# Editing a minibinder against a Tengunoibacter tsumagoiensis response regulatory domain-containing protein

Target sequence: MDQAQKAVIIKPWNSVHAIIELQLRLELFSVKSYEDHLIALSELPQLVMKPDLIVIDLTVKNLPSIVAGIQSCCPNVRLIVLVDEKETKLAEDIRRLHNTHVLFKPFTVKTLLDLVRGDIYVEPTETN

Starting binder sequence: MTQKEALEEYLKVLKKEFKKYNDKKQIKRVDKIYKELIKIDKDDPKLKKLIDEAREVLNFYLLNYAKN

The predicted pose of the binder on its target:
Amino acid sequence: MDQAQKAVIIKPWNSVHAIIELQLRLELFSVKSYEDHLIALSELPQLVMKPDLIVIDLTVKNLPSIVAGIQSCCPNVRLIVLVDEKETKLAEDIRRLHNTHVLFKPFTVKTLLDLVRGDIYVEPTETN
Amino acid sequence: MTQKEALEEYLKVLKKEFKKYNDKKQIKRVDKIYKELIKIDKDDPKLKKLIDEAREVLNFYLLNYAKN
Repeated sequence: MDQAQKAVIIKPWNSVHAIIELQLRLELFSVKSYEDHLIALSELPQLVMKPDLIVIDLTVKNLPSIVAGIQSCCPNVRLIVLVDEKETKLAEDIRRLHNTHVLFKPFTVKTLLDLVRGDIYVEPTETN
Repeated sequence: MTQKEALEEYLKVLKKEFKKYNDKKQIKRVDKIYKELIKIDKDDPKLKKLIDEAREVLNFYLLNYAKN
């Protein structure tokens, strides 16, 4: 099934992490969640099937380096990085990375799903 | 996990969050969706409508309560 896609979430566990996971499952992704980015970084290179999407929310100073490292081992992955709206310099650094997108917090369901689907324009009649 | 099961868990998460903020109106909104959800099968075409309704509730939560 072409619509059975794989997603990874790297984010400390909280209600928002749970909500993102469940939104991705509603979008028919199989989802693997990591609370600890070091565990995720050790496991991602070993995956037989690389994820199509990775959602990242980490509060660490070396976030751009972490994102670049993920991009190196998963070069075709679409990356969505959650960034506090006040962190404009961090967002600029992340946006320069290949196939990497910033989702500012606070976010809406629409902005999350637009990034997940890779579609800037979404019509209601195309939500099958 | 089916889409029905995912939606059930998601509604539970939303209800728990709205209870923290004592938002009784949104709790009733979630409960209404949940009551419709338990009446239908996992393959029911109405499931898409309930997902859309629950996402409207989530949008309210994200705009009003979720800071990060």

The 68-residue binder set its first and third helices against a largely helical site. There the target offered a hydrophobic strip of Ile19, Leu22 and Leu26, a neighbouring patch around Phe107 and Val109, and polar groups including Ser15, Gln23, Arg25 and Glu27. All structures and binding effects described here were computed, and none was measured. Each mutant was built on the running best, initially the starting design, and compared with it.

1. The first mutant had alanine in place of Lys48, a third-helix residue with no stable target contact. Predicted binding was essentially unchanged, and the edit was not kept. Alanine made no lasting contact either, suggesting that the lysine had contributed little.

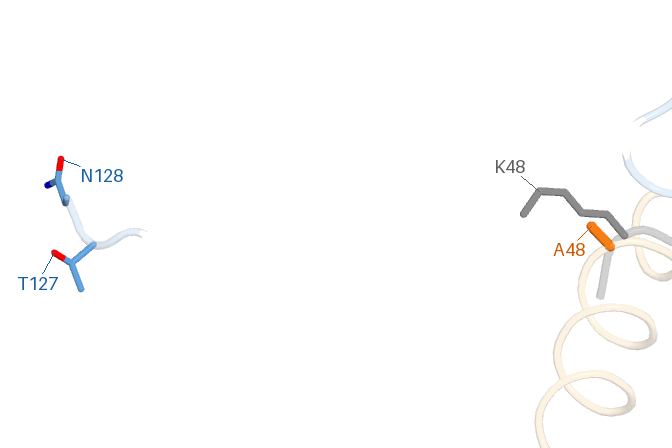
Alanine (orange) in place of binder Lys48 (gray), with target Thr127 and Asn128 (blue). The close-ups each come from a single predicted structure, whose polar contacts are dashed; the text follows the consensus of the predictions, so the two can differ.

2. Next came lysine in place of Glu17, which reached from the first helix to hydrogen-bond with target Ser15. The predicted loss was large. No reliable bound arrangement emerged, possibly because lysine reverses the charge and cannot accept a hydrogen bond from serine.

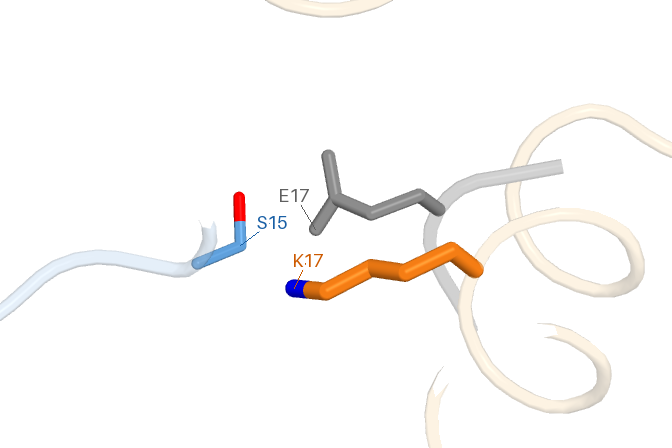
Lysine in place of binder Glu17, with target Ser15.

3. This mutant combined histidine in place of the uninvolved Lys48 with serine in place of Leu62, which lay against target Phe107 and Thr108. Predicted binding was much weaker. His48 found no steady partner, and Ser62 only grazed target Phe107. Lost hydrophobic packing late in the third helix seems the likelier cause, though neither edit was tried alone.

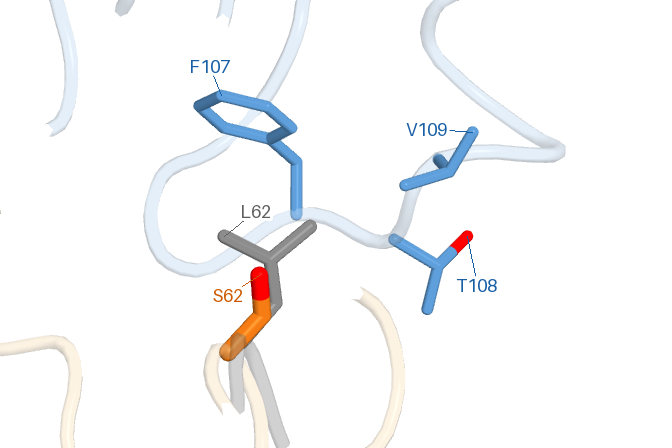
Serine in place of binder Leu62, with target Phe107, Thr108 and Val109.

4. Aspartate went in place of Asn59, a third-helix residue that touched target Val109 and hydrogen-bonded to its backbone. The edit was predicted to be tolerated, but was not carried forward. Aspartate preserved both interactions and also met target Thr108, probably because it matches asparagine in size and still offers an acceptor oxygen.

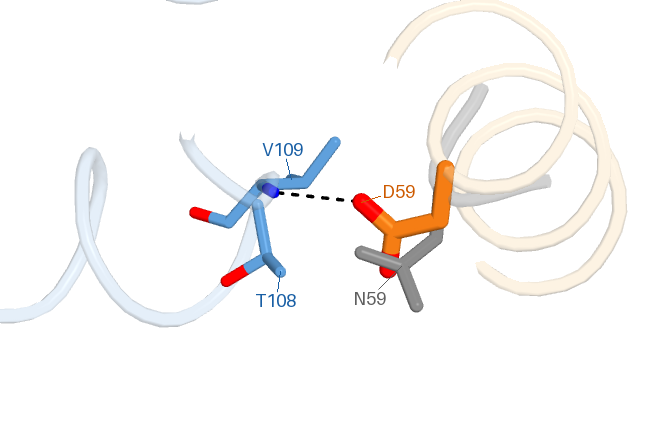
Aspartate in place of binder Asn59, with target Thr108 and Val109.

5. Asparagine was tried in place of Arg55 in the third helix. The arginine hydrogen-bonded to target Gln23, formed a salt bridge with Glu27 and rested on Val109 and Leu113, near the target's like-charged Arg117. The result was a predicted loss. Asparagine still reached target Gln23 and Val109, so the missing salt bridge and reduced packing may have mattered in this design.

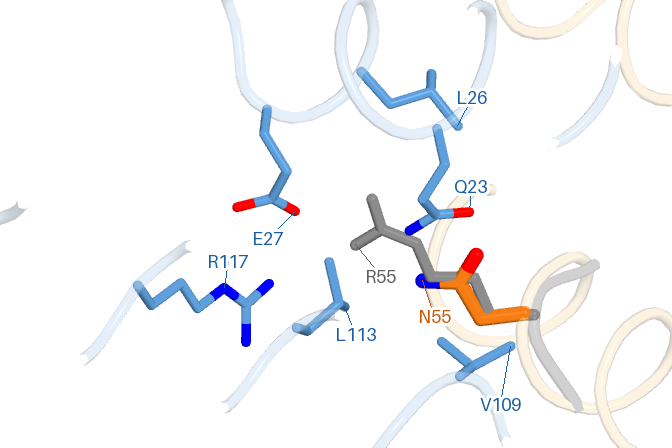
Asparagine in place of binder Arg55, with target Gln23, Leu26, Glu27, Val109, Leu113 and Arg117.

6. The first helix received proline in place of Ala6, which sat against target Leu26. Predicted binding held level, and alanine stayed. Proline touched target Arg25 as well as Leu26, and binder Glu9 gained a salt bridge to that arginine. Proline's tendency to strain a helix may have offset these additions.

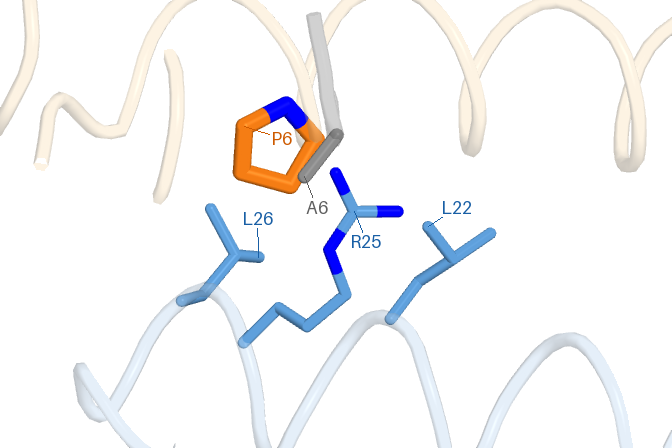
Proline in place of binder Ala6, with target Leu22, Arg25 and Leu26.

7. Histidine in place of Asn59, the partner of the target's Val109 backbone, came with valine in place of Lys67, a tail residue without lasting contacts. Together they were predicted to be very damaging. Histidine lost the hydrogen bond, and binder Leu62 came off target Phe107 and Thr108. The ring may have fitted poorly so near the target's backbone, although the tail edit could share the blame.

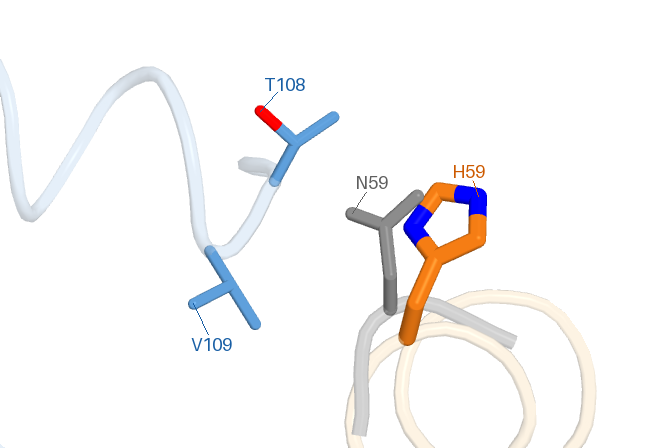
Histidine in place of binder Asn59, with target Thr108 and Val109.

8. A single edit put alanine in place of Asn59, again opposite target Val109. Predicted binding was weaker. Alanine only brushed that valine and made no hydrogen bond. Taken with the tolerated aspartate, this suggests that the position needs a compact hydrogen-bond acceptor.

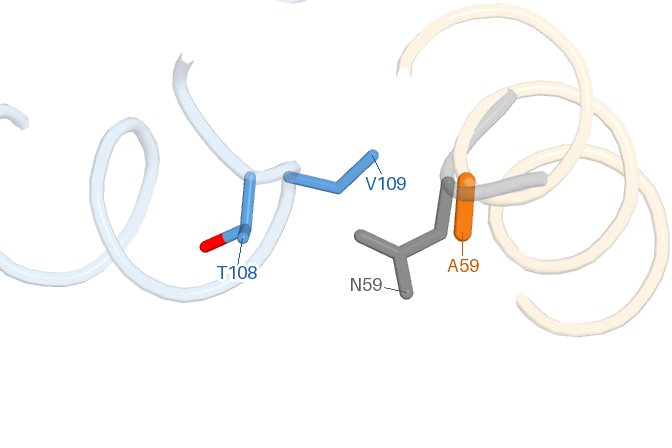
Alanine in place of binder Asn59, with target Thr108 and Val109.

9. Leucine in place of Glu17, which bonded to target Ser15, was paired with phenylalanine in place of Ile51, which met target Leu26 from the third helix. A large predicted loss followed. The binder could not be placed with confidence, leaving no contacts to interpret. Removing a polar partner, crowding target Leu26, or both could have been responsible.

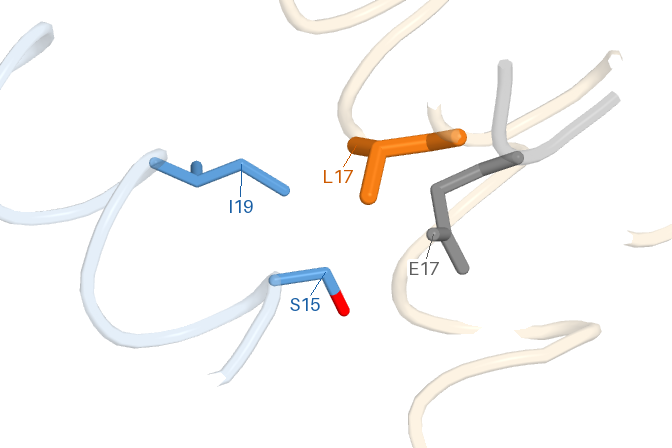
Leucine in place of binder Glu17, with target Ser15 and Ile19.

10. The third helix took tryptophan in place of Leu58 and methionine in place of Leu62. The first leucine had contacted target Ile19, Gln23 and Val109, and the second target Phe107 and Thr108. Predicted binding was far weaker, with no dependable model of the complex. Tryptophan may have been too bulky for the middle of the interface, but its effect cannot be separated from methionine's.

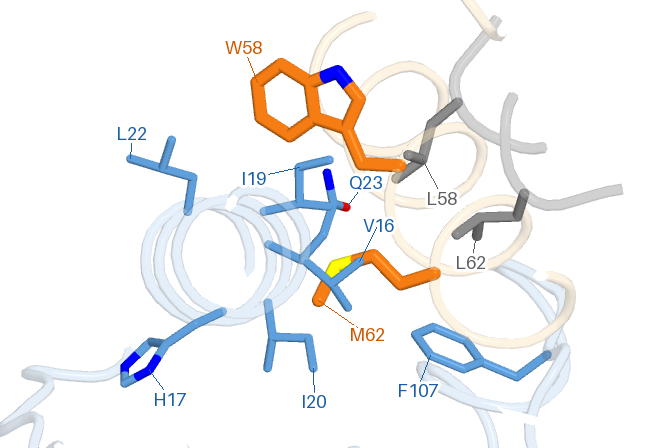
Tryptophan and methionine in place of binder Leu58 and Leu62, overlaid on the earlier pose, with target residues including Ile19, Gln23 and Phe107.

11. This mutant carried phenylalanine in place of Leu7, a first-helix residue that skimmed target Leu26, and arginine in place of Lys48, which had no regular partner. The pair was predicted to be damaging. Phenylalanine added no real packing, while Arg48 came near target Arg117. Charge repulsion is a plausible cause, though contacts along the binder's first helix also shifted.

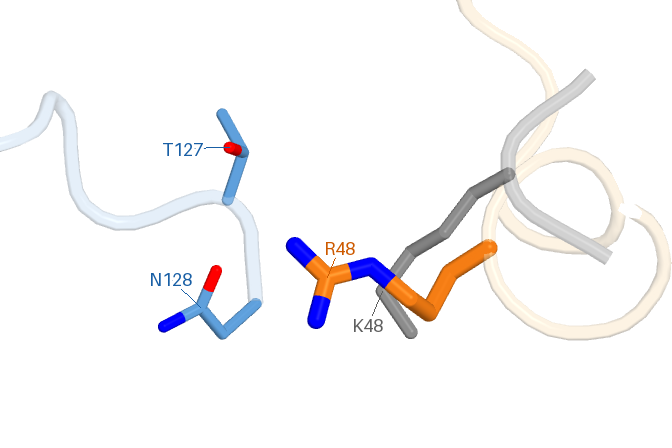
Arginine in place of binder Lys48, with target Thr127 and Asn128.

12. Threonine in place of Leu58, which touched target Ile19, Gln23 and Val109, accompanied lysine in place of Leu63, which just reached target Thr108. This brought a predicted gain, and both edits entered the running best. Threonine retained target Ile19 and Val109, while lysine had no stable contact. Binder Tyr61 gained a hydrogen bond to target Ser15 as binder Glu17 lost its own, and binder Val13 moved from target Ile19 to Leu22. A smaller residue at 58 may have let the helices settle differently, but neither edit can be credited alone.

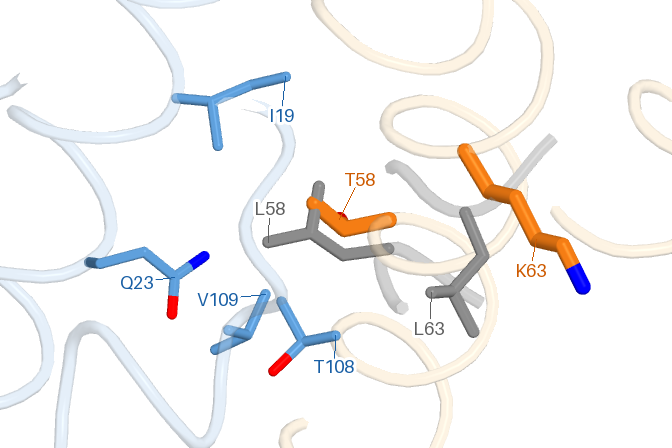
Threonine and lysine in place of binder Leu58 and Leu63, with target Ile19, Gln23, Thr108 and Val109.

13. Threonine was then tried in place of Ala6, beside target Leu26. Predicted binding was much stronger, making this the running best. Threonine lay against target Arg25 and Leu26, and binder Gln3 picked up packing against the same leucine. A small branched side chain may have filled the space snugly. Proline had reached the same residues without benefit, however, so the contacts alone do not explain the gain.

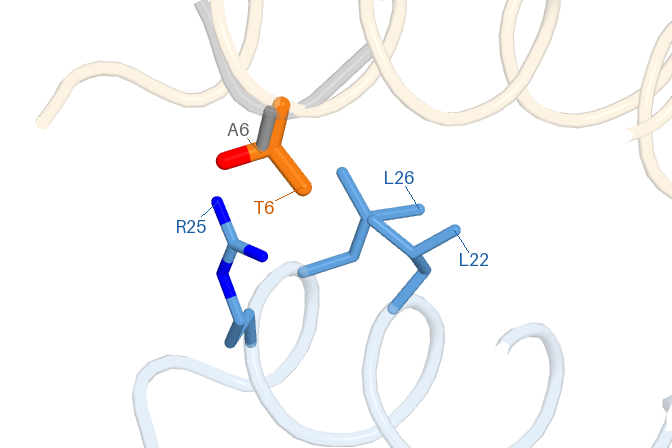
Threonine in place of binder Ala6, with target Leu22, Arg25 and Leu26.

14. Asparagine in place of Arg55 came up again, with the arginine still engaging target Gln23, Glu27, Val109 and Leu113. The edit was predicted to be tolerated, though it was not adopted. As before, asparagine kept only target Gln23 and Val109, but binder Tyr10 now gained contact with target Ile19, whereas in mutant 5 it had lost packing on target Gln23. The cost of an edit apparently depended on the surrounding interface.

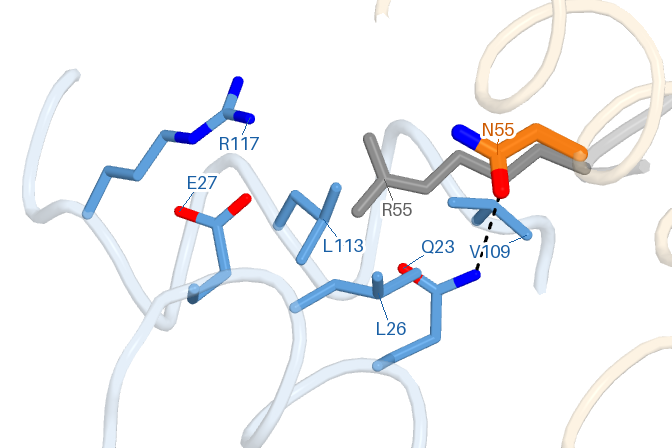
Asparagine in place of binder Arg55, with target Gln23, Leu26, Glu27, Val109, Leu113 and Arg117.

15. The first helix took arginine in place of Glu9 and lysine in place of Val13. Both old residues rested on target Leu22, and the glutamate by now formed a salt bridge with target Arg25. The outcome was a predicted loss. Arg9 held no contact, and Lys13 only grazed target Ser15 and Ala18. Giving up both the packing and the charge pair probably accounted for it.

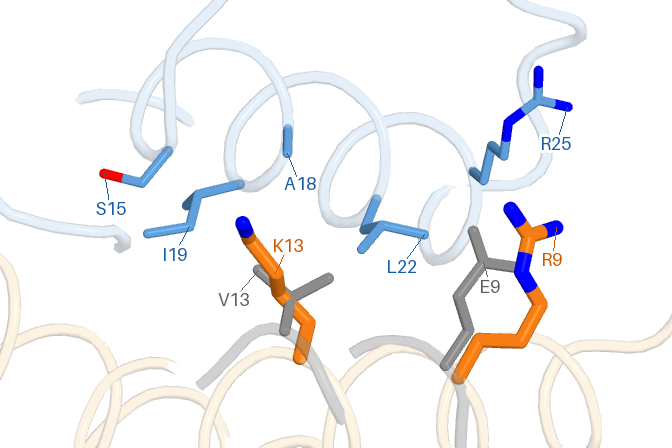
Arginine and lysine in place of binder Glu9 and Val13, with target Ser15, Ala18, Ile19, Leu22 and Arg25.

16. Phenylalanine in place of Thr6, which touched target Arg25 and Leu26, came with histidine in place of Glu17, once more hydrogen-bonded to target Ser15. Predicted binding fell sharply. Phenylalanine kept the same neighbours, but binder Gln3 lost its hold on target Leu26. Histidine touched target Ser15 and Ile19 without a hydrogen bond. Crowding at one end of the helix and the missing bond at the other may both have contributed.

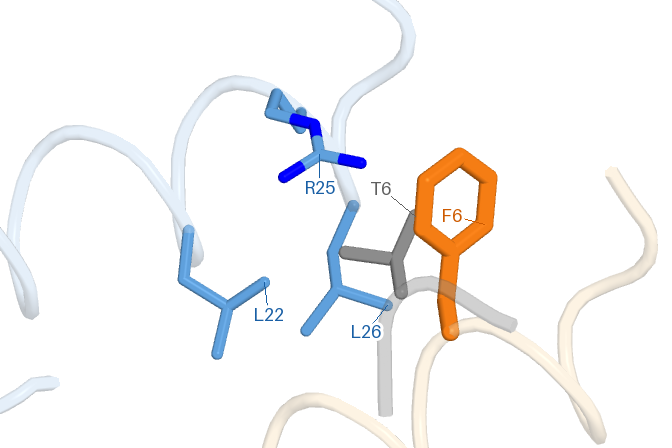
Phenylalanine in place of binder Thr6, with target Leu22, Arg25 and Leu26.

17. Leucine in place of Thr6 altered only the residue facing target Arg25 and Leu26. It was predicted to be severely damaging, and no trustworthy complex was obtained. Since alanine, proline and threonine had all been accommodated, the likeliest reading is that this spot lacked room for a longer side chain.

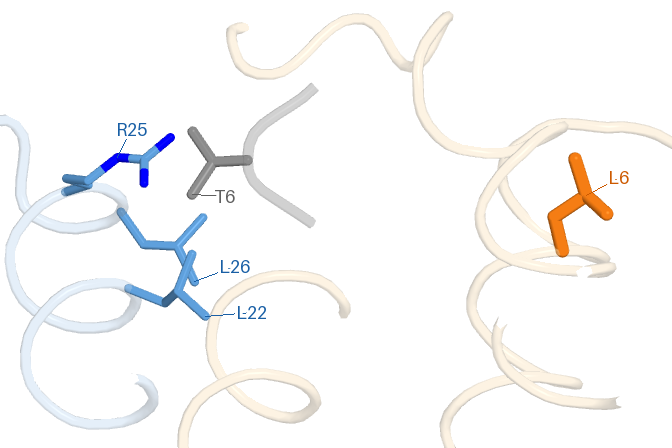
Leucine in place of binder Thr6, overlaid on the earlier pose, with target Leu22, Arg25 and Leu26.

The best design overall was mutant 13, with threonine in place of Ala6, threonine in place of Leu58 and lysine in place of Leu63. Its interface was modelled with confidence, and its predicted binding was far stronger than that of the starting design.

Final binder sequence: MTQKETLEEYLKVLKKEFKKYNDKKQIKRVDKIYKELIKIDKDDPKLKKLIDEAREVTNFYLKNYAKN

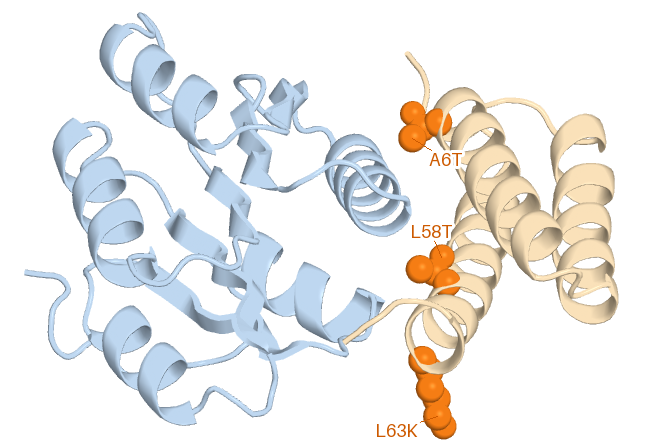
The final complex, with the target pale blue, the binder pale orange and the side chains that differ from the start as orange spheres.

On the binder's first helix, the predictions favor a compact residue at position 6, with threonine the best of those tried against target Arg25 and Leu26. They also favor keeping Glu17 as a partner for target Ser15, and Glu9 and Val13 over target Leu22, where the glutamate can pair with target Arg25. Binder Gln3 and Tyr10 added hydrogen bonds and packing, but were never edited.

On the third helix, the predictions favor a small acceptor, asparagine or aspartate, at position 59 for the target's Val109 backbone. Paired edits point less firmly to threonine at 58, alongside lysine at 63, and to leucine at 62 against target Phe107. Binder Ile51, Arg55 and Tyr61 completed this face, although asparagine served about as well at 55 in the final design. The changes to avoid, by these predictions, are bulk at 6 and probably 58, loss of the acceptors at 17 and 59, a small polar residue at 62, and positive charges along the first helix's contact face.